The target is the Holliday junction branch migration complex subunit RuvA, from the Terrabacteria group.

Target sequence: MSFWRNKGKNPFFFNNWNFVSLLNLTYLWYDVKGDIFMYGYIIGRVTKITPKYIIQENNGIGYILIVPNPYNFKLNEDYKIYTYQYVREDQNDLYGFLSDDEKELFLKLISVSGIGPKSALSILASGSVSEVIRAIESRNDAYLRKFPGIGTKASQQIILDLKGKLTFTEDLISDGSGTSKMSDVEEALMALGYGKKELTKVLSKLDANKEVGDLIKDALKLLAK

Starting minibinder sequence: DDDDRAQARRLARVFLRILRKEYGDDPSPRARAFRSALRRMLNDEDGDYSAEEVASAVRRFFQ

The predicted pose of the binder on its target:
């Protein structure tokens, strides 16, 4: 569907862009199983922690969640846990993740032939999302072989199938650069086409205690003057 | 054109990084939808988004 052929500041064009966003979100939920997922995430209190799973209570229902590392959770604390229901003929498990990016990496890993949920959990339990992505993108099969259940064939297959396919987490890799708040603001405004001389004057007028989003908003107001 | 598409993708990457860094754990529904839209744009190899279209969307988001 070609909503983006119109150029300029037309409100109709902006509405088309939002419409494409909504369609993409809908397709993500449908395309994994061909049906709408029952749970995207669950918000609630962790009431039990075992070596194999946790229980998260929401509105009087205790959900058994299989997570990469149950001991990263604290008993009786509230969490937003991103979930994935894994259903097979002899299996109906609910997997849980502390971030959407961790869940998305899990889904990519289990899409690889020979990689099941147990192997994907072992990778996520021992490695950070960014370290695993970095290893895949740099073809570091030695790093991947360190995980339980991941041998030479599996590590090479992960790299073969996933290298170049993990763009959904590109911002996680970039975050490791250690950029400052005001550097982020300047970069954002330069990307929008403002010159450095203009920005030097505007940035000096900003309240440095504000968050980056508010700083960008304030800067845009000053630049529109 | 190729330069314009490259600039559109650069804009999307910059703002996706900022939105994730600032709003990663508890984003508003509006911020989450916009971040998802930028991510989808970067994943769409056949997409043809102009730099001005992305810049306009970004400016509106921060208004």
């Amino acid at each position: 569907m070609s909503f983006w052929r119109n150029k300029g500041k037309n409100p109709f064009f902006f509405n088309n862009w939002n419409f494409v966003s909504l369609l993409n979100l809908t397709y993500l939920w449908y395309d994994v199983k061909g049906d709408i997922f029952m749970y995207g995430y669950i918000i609630g209190r962790v009431t039990k922690i075992t070596p194999k799973y946790i229980i998260q209570e929401n509105n009087g229902i205790g959900y058994i969640l299989i997570v990469p590392n149950p001991y990263n959770f604290k008993l009786n604390e509230d969490y937003k846990i991103y979930t994935y229901q894994y259903v097979r003929e002899d299996q109906n498990d609910l997997y849980g993740f502390l971030s959407d990016d961790e869940k998305e990496l899990f889904l990519k890993l289990i899409s690889v032939s020979g990689i099941g949920p147990k192997s994907a959990l072992s990778i996520l339990a021992s490695g950070s999302v960014s370290e695993v992505i970095r290893a895949i993108e740099s073809r570091n099969d030695a790093y991947l072989r360190k995980f339980p259940g991941i041998g030479t064939k599996a590590s090479q297959q992960i790299i073969l199938d996933l290298k170049g396919k993990l763009t959904f987490t590109e911002d996680l890799i970039s975050d490791g650069s250690g950029t400052s708040k005001m550097s982020d603001v300047e970069e954002a405004l330069m990307a929008l086409g403002y010159g450095k001389k203009e920005l030097t004057k505007v940035l000096s007028k900003l309240d440095a205690n504000k968050e980056v989003g508010d700083l960008i908003k304030d800067a845009l107001k000053l630049l529109a003057k | 054109d190729d330069d314009d598409r490259a600039q559109a993708r650069r804009l999307a990457r910059v703002f996706l990084r900022i939105l994730r860094k600032e709003y990663g754990d508890d984003p508003s529904p509006r911020a989450r939808a916009f971040r998802s839209a930028l991510r989808r744009m970067l994943n769409d190899e056949d997409g043809d988004y102009s730099a001005e279209e992305v810049a306009s969307a970004v400016r509106r988001f921060f208004q």

All structures and effects on binding described here are computed predictions, not measurements.

The first step makes the edit Arg17→His in helix 1 of the starting binder, and predicted affinity falls. Arg17 forms salt bridges with the target's Asp184 and Glu187, whereas the histidine variant cannot be placed on the target with confidence. A shorter, mostly neutral side chain probably serves this acidic pair poorly. The starting design remains the template, meaning the best design so far, on which each step is made.

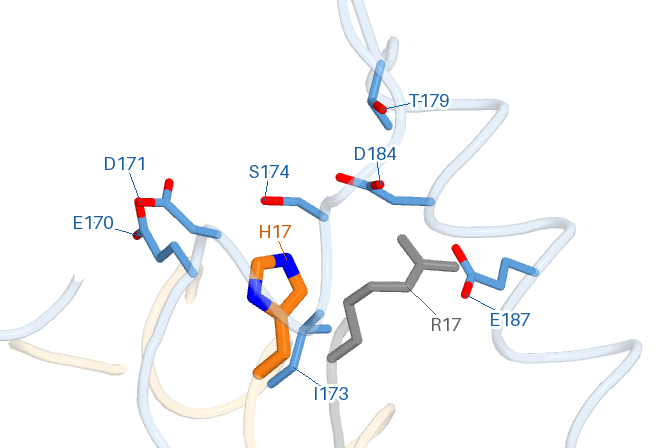
Arg17→His near target Asp184 and Glu187, with the old side chain in gray, the new one in orange and target residues in blue. Each close-up shows one of several predicted models, with close polar atoms joined by dashes; the text follows the consensus of the predictions, so the two can differ.

Phe62→Tyr, in helix 3, gives a large predicted gain. Both rings rest against the target's Gly213 and Ile216, so local contacts do not explain the difference. The binder repositions: its Lys21 gains a hydrogen bond to the backbone of target Gly176, while its Ile18 leaves Asp184 and its Glu22 leaves Val212. The added hydroxyl may act indirectly, through this placement. Tyr62 enters the template.

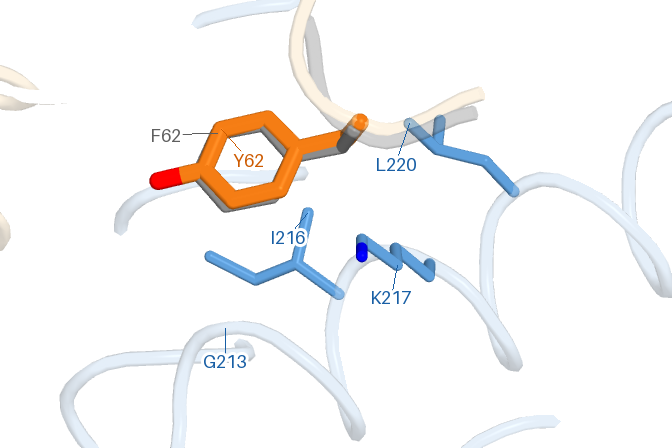
Phe62→Tyr beside target Gly213, Ile216, Lys217 and Leu220.

With Leu11→Val in helix 1, the design is predicted to bind better. Leucine touches the target's Ala191 and Leu192, and valine only Ala191, but the pose adjusts and binder Ile18 regains its contact with Asp184. The smaller side chain may let the helix settle more favorably against the target. Val11 is carried forward.

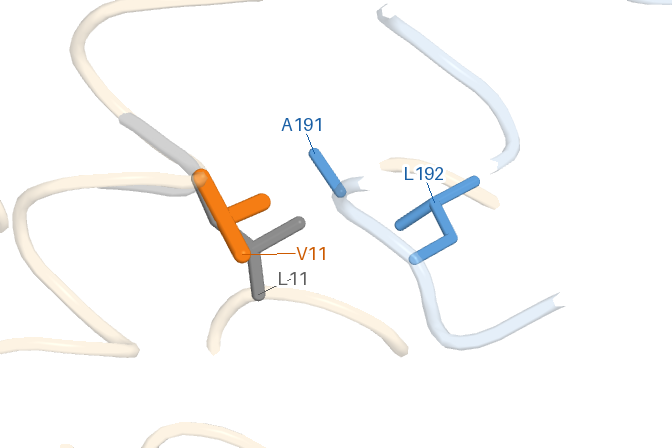
Leu11→Val beside target Ala191 and Leu192.

The next step combines Val11→Ile, Arg17→Val and Lys21→Gln, all in helix 1, and predicted affinity falls sharply. Ile11 only grazes the target's Ala191 and Leu192. Val17 gives up the salt bridges to Asp184 and Glu187 and merely brushes Ile173. Gln21 has little contact with Asp184, where lysine makes a salt bridge in addition to its hydrogen bonds with Thr179. Removing positive charge opposite an acidic surface is a likely cause, although the edits cannot be separated. None is kept.

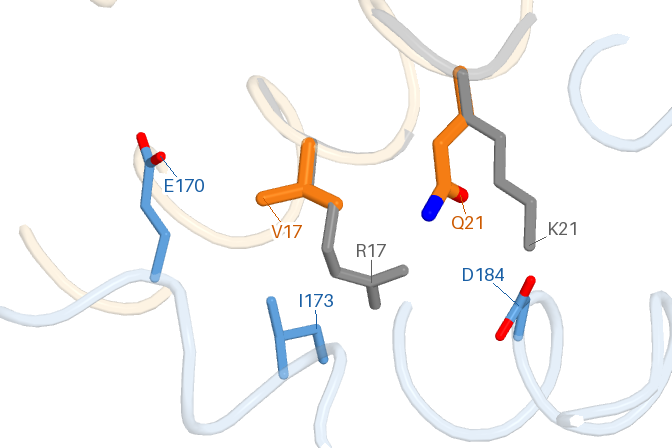
Arg17→Val and Lys21→Gln with target Glu170, Ile173 and Asp184.

Arg17→Ser, made alone, brings a large predicted loss. Serine makes no lasting contact in place of the salt bridges to target Asp184 and Glu187. As the binder moves, its Ile18 loses Asp184 and its Lys21 loses the backbone of Thr179, and new packing elsewhere does not compensate. Together with the histidine result, this suggests that position 17 needs reach and positive charge. The template retains arginine.

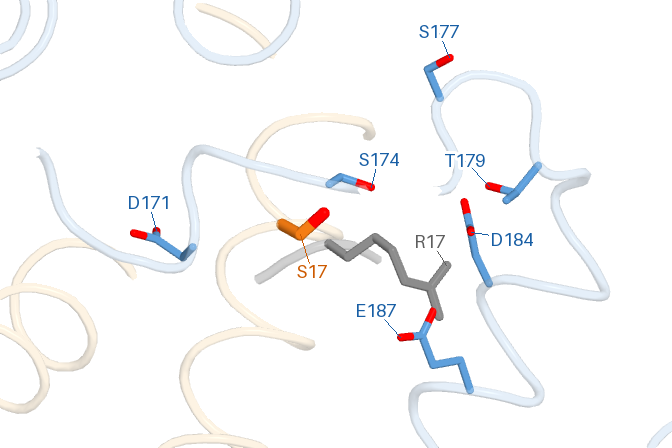
Arg17→Ser near target Thr179, Asp184 and Glu187.

Ala55→Arg, in helix 3, leaves predicted affinity about the same. Alanine scarcely reaches the target's Leu192, while arginine lies against it and donates a hydrogen bond to the backbone of Ala191. Binder Gln7 loses its own bond to that backbone, so one interaction may simply replace another. The edit is not adopted.

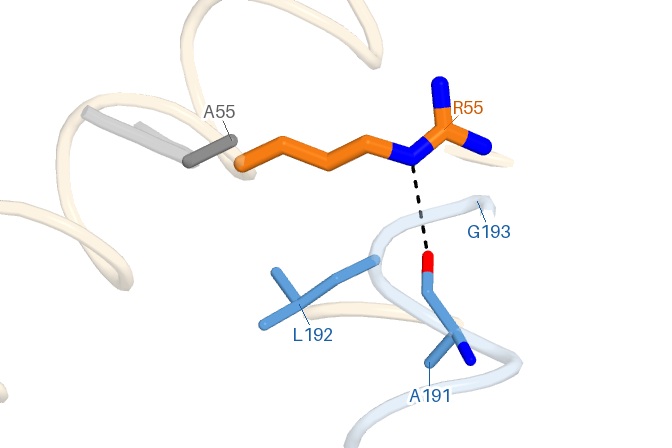
Ala55→Arg beside target Ala191, Leu192 and Gly193.

Together, Arg35→Met in helix 2, Asp46→Glu in a loop and Ala51→Phe in helix 3 yield a predicted gain. Met35 forfeits a salt bridge to target Asp101, and position 46 has no steady contact before or after. Phe51 reaches the target's Leu192, which alanine does not. In the shifted pose, binder Phe15 gains contact with Ile216 as Ile18 loses it, and the bonds from binder Gln7 to Ala191 and binder Arg39 to Asp101 disappear. Covering the nonpolar Leu192 is a plausible benefit, but no edit is tested alone. All three join the template.

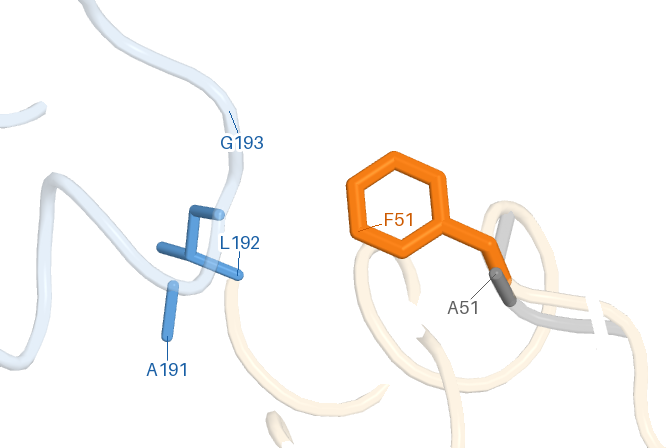
Ala51→Phe beside target Ala191, Leu192 and Gly193.

After Asn43→Arg in helix 2, predicted binding is essentially unchanged. Neither side chain engages the target, and although the pose moves, the added charge finds no partner. The template keeps Asn43.

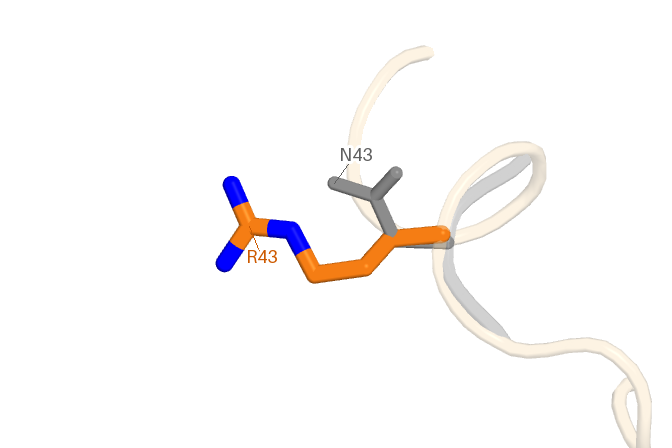
Asn43→Arg, with no target residue near enough to be drawn.

The Val14→Phe variant, edited in helix 1, is predicted to bind much worse. Valine fits against the target's Glu187, Ala188 and Ala191, while phenylalanine loses Ala191. The binder is displaced, its Arg17 no longer pairs with Asp184 or Glu187, and its Phe15 leaves Ile216. Alanines allow a helix to approach closely, and the ring appears too bulky for that fit. Val14 stays.

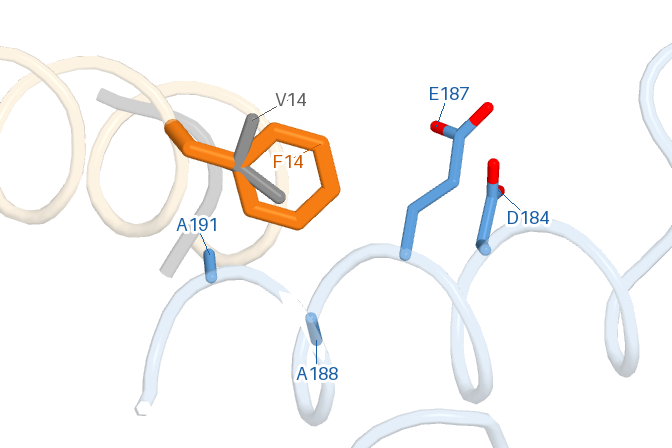
Val14→Phe facing target Asp184, Glu187, Ala188 and Ala191.

Arg9→Lys, Phe15→Ala and Arg20→Leu, applied together in helix 1, cause a large predicted loss. Position 9 makes no steady contact either way. Ala15 loses all of the ring's packing against target Ala188, Leu192 and Ile216. Leu20, unlike the arginine, contacts Thr169 and Leu172, and nearby binder residues also pick up Leu172 as the pose changes. These additions probably cannot make up for uncovering the nonpolar patch beneath Phe15, though that edit is not isolated. The set is discarded.

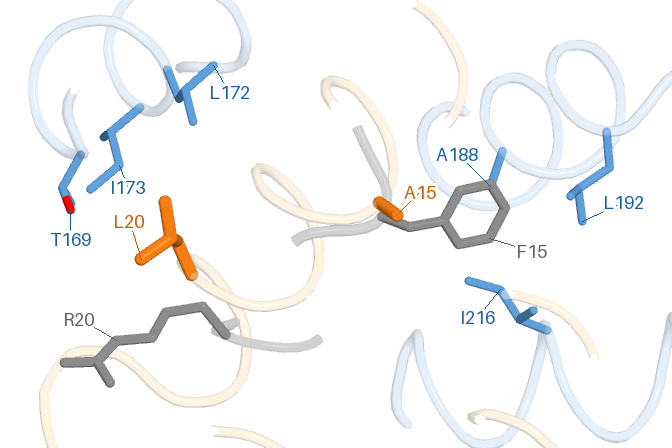
Arg20→Leu and Phe15→Ala with target Thr169, Leu172, Ala188, Leu192 and Ile216.

Asn43→Arg is next combined with Asp48→Leu in a loop and Arg59→Ile in helix 3, with no appreciable change in predicted affinity. Positions 43 and 48 remain out of steady contact. Position 59 exchanges a hydrogen bond to target Tyr194 for packing against Leu220, and binder Ile18 recovers Ile216. The polar loss and nonpolar gains may balance. The template stands.

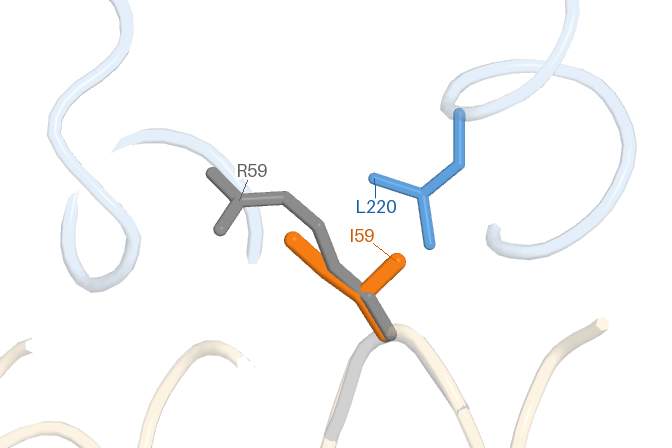
Arg59→Ile beside target Leu220.

Arg9→Glu reverses a charge in helix 1, and the design is predicted to bind about as well as the template. The pose shifts, but neither residue holds a contact with the target, which probably explains why the charge matters so little here. Arg9 is retained.

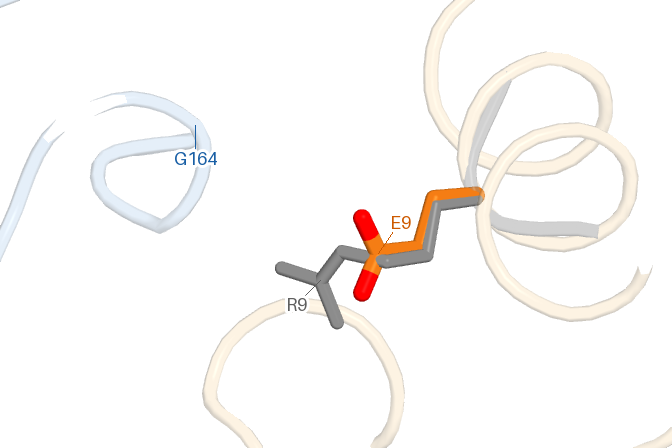
Arg9→Glu with target Gly164.

With Arg9→Lys, Arg13→His and Ile18→Tyr, all in helix 1, predicted affinity falls steeply. Lys9 stays clear of the target, and His13 gains contact with its Leu172. Tyr18 keeps the isoleucine's packing on Asp184 and Ala188 and adds hydrogen bonds to Glu187 and the Asp184 backbone. However, the binder moves, separating its Val11 from Ala191, its Val14 from Glu187 and its Arg17 from Asp184. The larger ring may disturb its neighbors more than its new bonds help, but the loss belongs to the combination, which is dropped.

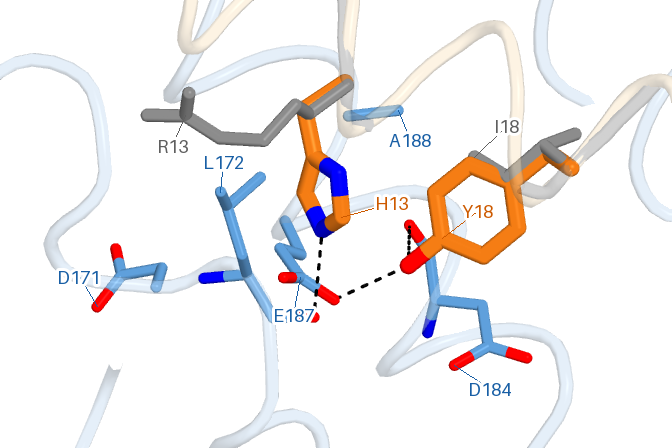
Ile18→Tyr and Arg13→His with target Leu172, Asp184, Glu187 and Ala188.

Ala6→Arg, near the start of helix 1, is neutral for predicted binding. Despite its length and some movement of the binder, arginine forms no more of a stable contact than alanine does. The template is unchanged.

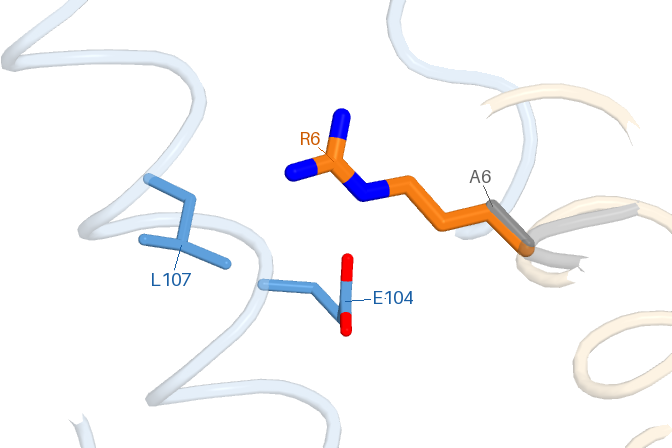
Ala6→Arg with target Glu104 and Leu107.

Asp48→Leu on its own produces neither a clear predicted gain nor a loss. This loop position stays off the target with either side chain. A change of pose brings binder Val11 against target Leu192, without evident benefit, and Asp48 is kept.

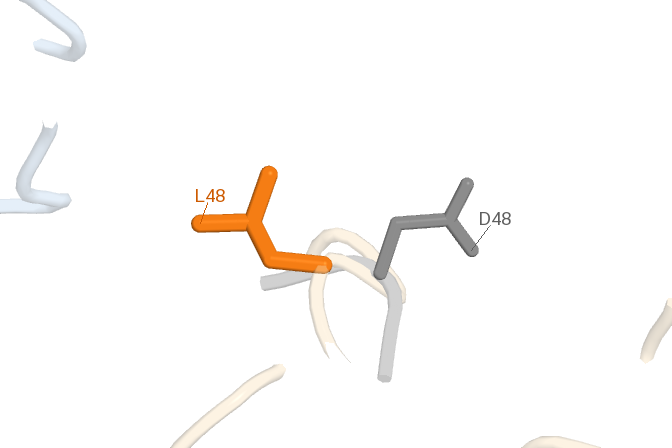
Asp48→Leu, with no target residue within drawing range.

For Val14→His, the result is a large predicted loss. Like phenylalanine, histidine still touches the target's Glu187 and Ala188 but no longer Ala191. This time the other contacts persist, which points to the local fit itself: a ring, whether polar or nonpolar, seems to suit this spot less well than compact valine. The template keeps Val14.

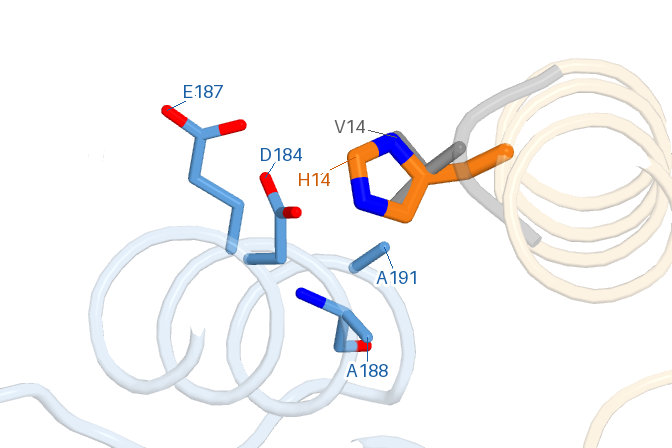
Val14→His facing target Asp184, Glu187, Ala188 and Ala191.

A step joining Val14→Lys and Glu22→Phe in helix 1 with Gln63→Glu at the C-terminus is predicted to bind far worse. Lys14 loses target Ala191 and forms a salt bridge with Glu187, while binder Arg17 loses that same partner and binder Ile18 leaves Ala188. Phe22 trades a hydrogen bond to the Gly213 backbone for packing on Glu211, and position 63 only skims Lys217 in either form. The outcome fits poor tolerance of larger residues at position 14, though the other edits may contribute. None is carried forward.

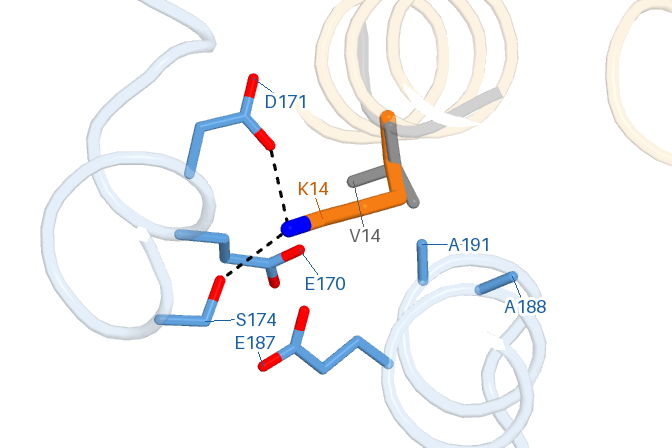
Val14→Lys near target Glu187, Ala188 and Ala191.

Phe51→Tyr, in helix 3, leaves predicted affinity roughly level. The ring still lies against target Leu192, and the hydroxyl adds hydrogen bonding to the backbone at Ala191, Leu192 and Gly193. Binder Arg59 also reaches the Leu192 backbone in the adjusted pose. Such bonds may only repay the cost of taking polar groups out of water. Phe51 remains in the template.

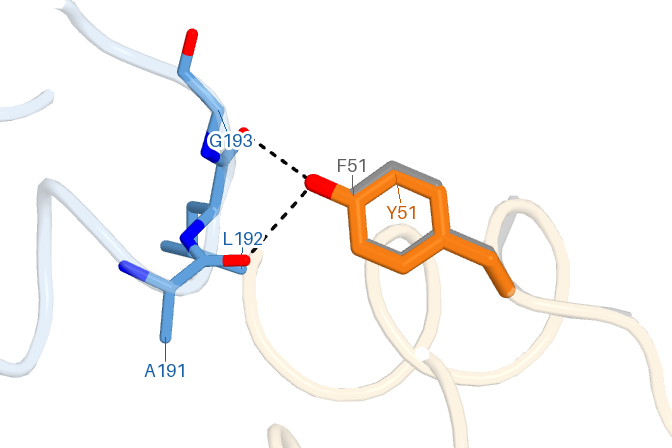
Phe51→Tyr beside target Ala191, Leu192 and Gly193.

The best design overall carries Leu11→Val, Arg35→Met, Asp46→Glu, Ala51→Phe and Phe62→Tyr. It is predicted to bind far better than the starting binder, and its interface is modelled with confidence.

Final sequence: DDDDRAQARRVARVFLRILRKEYGDDPSPRARAFMSALRRMLNDEEGDYSFEEVASAVRRFYQ

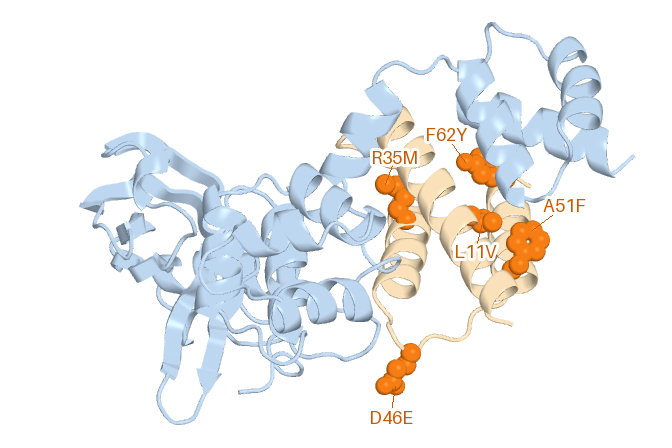
The final complex, with the target in pale blue, the binder in pale orange and side chains that differ from the start as orange spheres.

Against this target, the predictions favor a close nonpolar fit bordered by positive charge. In binder helix 1, compact valines at positions 11 and 14 suit the surface around target Ala191, with Ile18 against Asp184 and Ala188, and Phe15 spanning Ala188, Leu192 and Ile216. Long, basic side chains serve the acidic edge: Arg17 pairs with target Asp184 and Glu187, and Lys21 with Asp184 and Thr179. In helix 3, Val58 and an aromatic residue at position 51 cover target Leu192, while tyrosine is preferred to phenylalanine at position 62, against Gly213 and Ile216.

The predictions argue most directly against rings at binder position 14 and against shorter, uncharged replacements for Arg17. Shrinking Phe15, enlarging Ile18 and neutralizing Lys21 also look unfavorable, but only on the evidence of combined edits. The edits tried at binder positions 6, 9, 43 and 48, which lack steady contacts, offer no predicted advantage, and neither do extra hydrogen bonds from positions 51 and 55 to the target backbone around Ala191.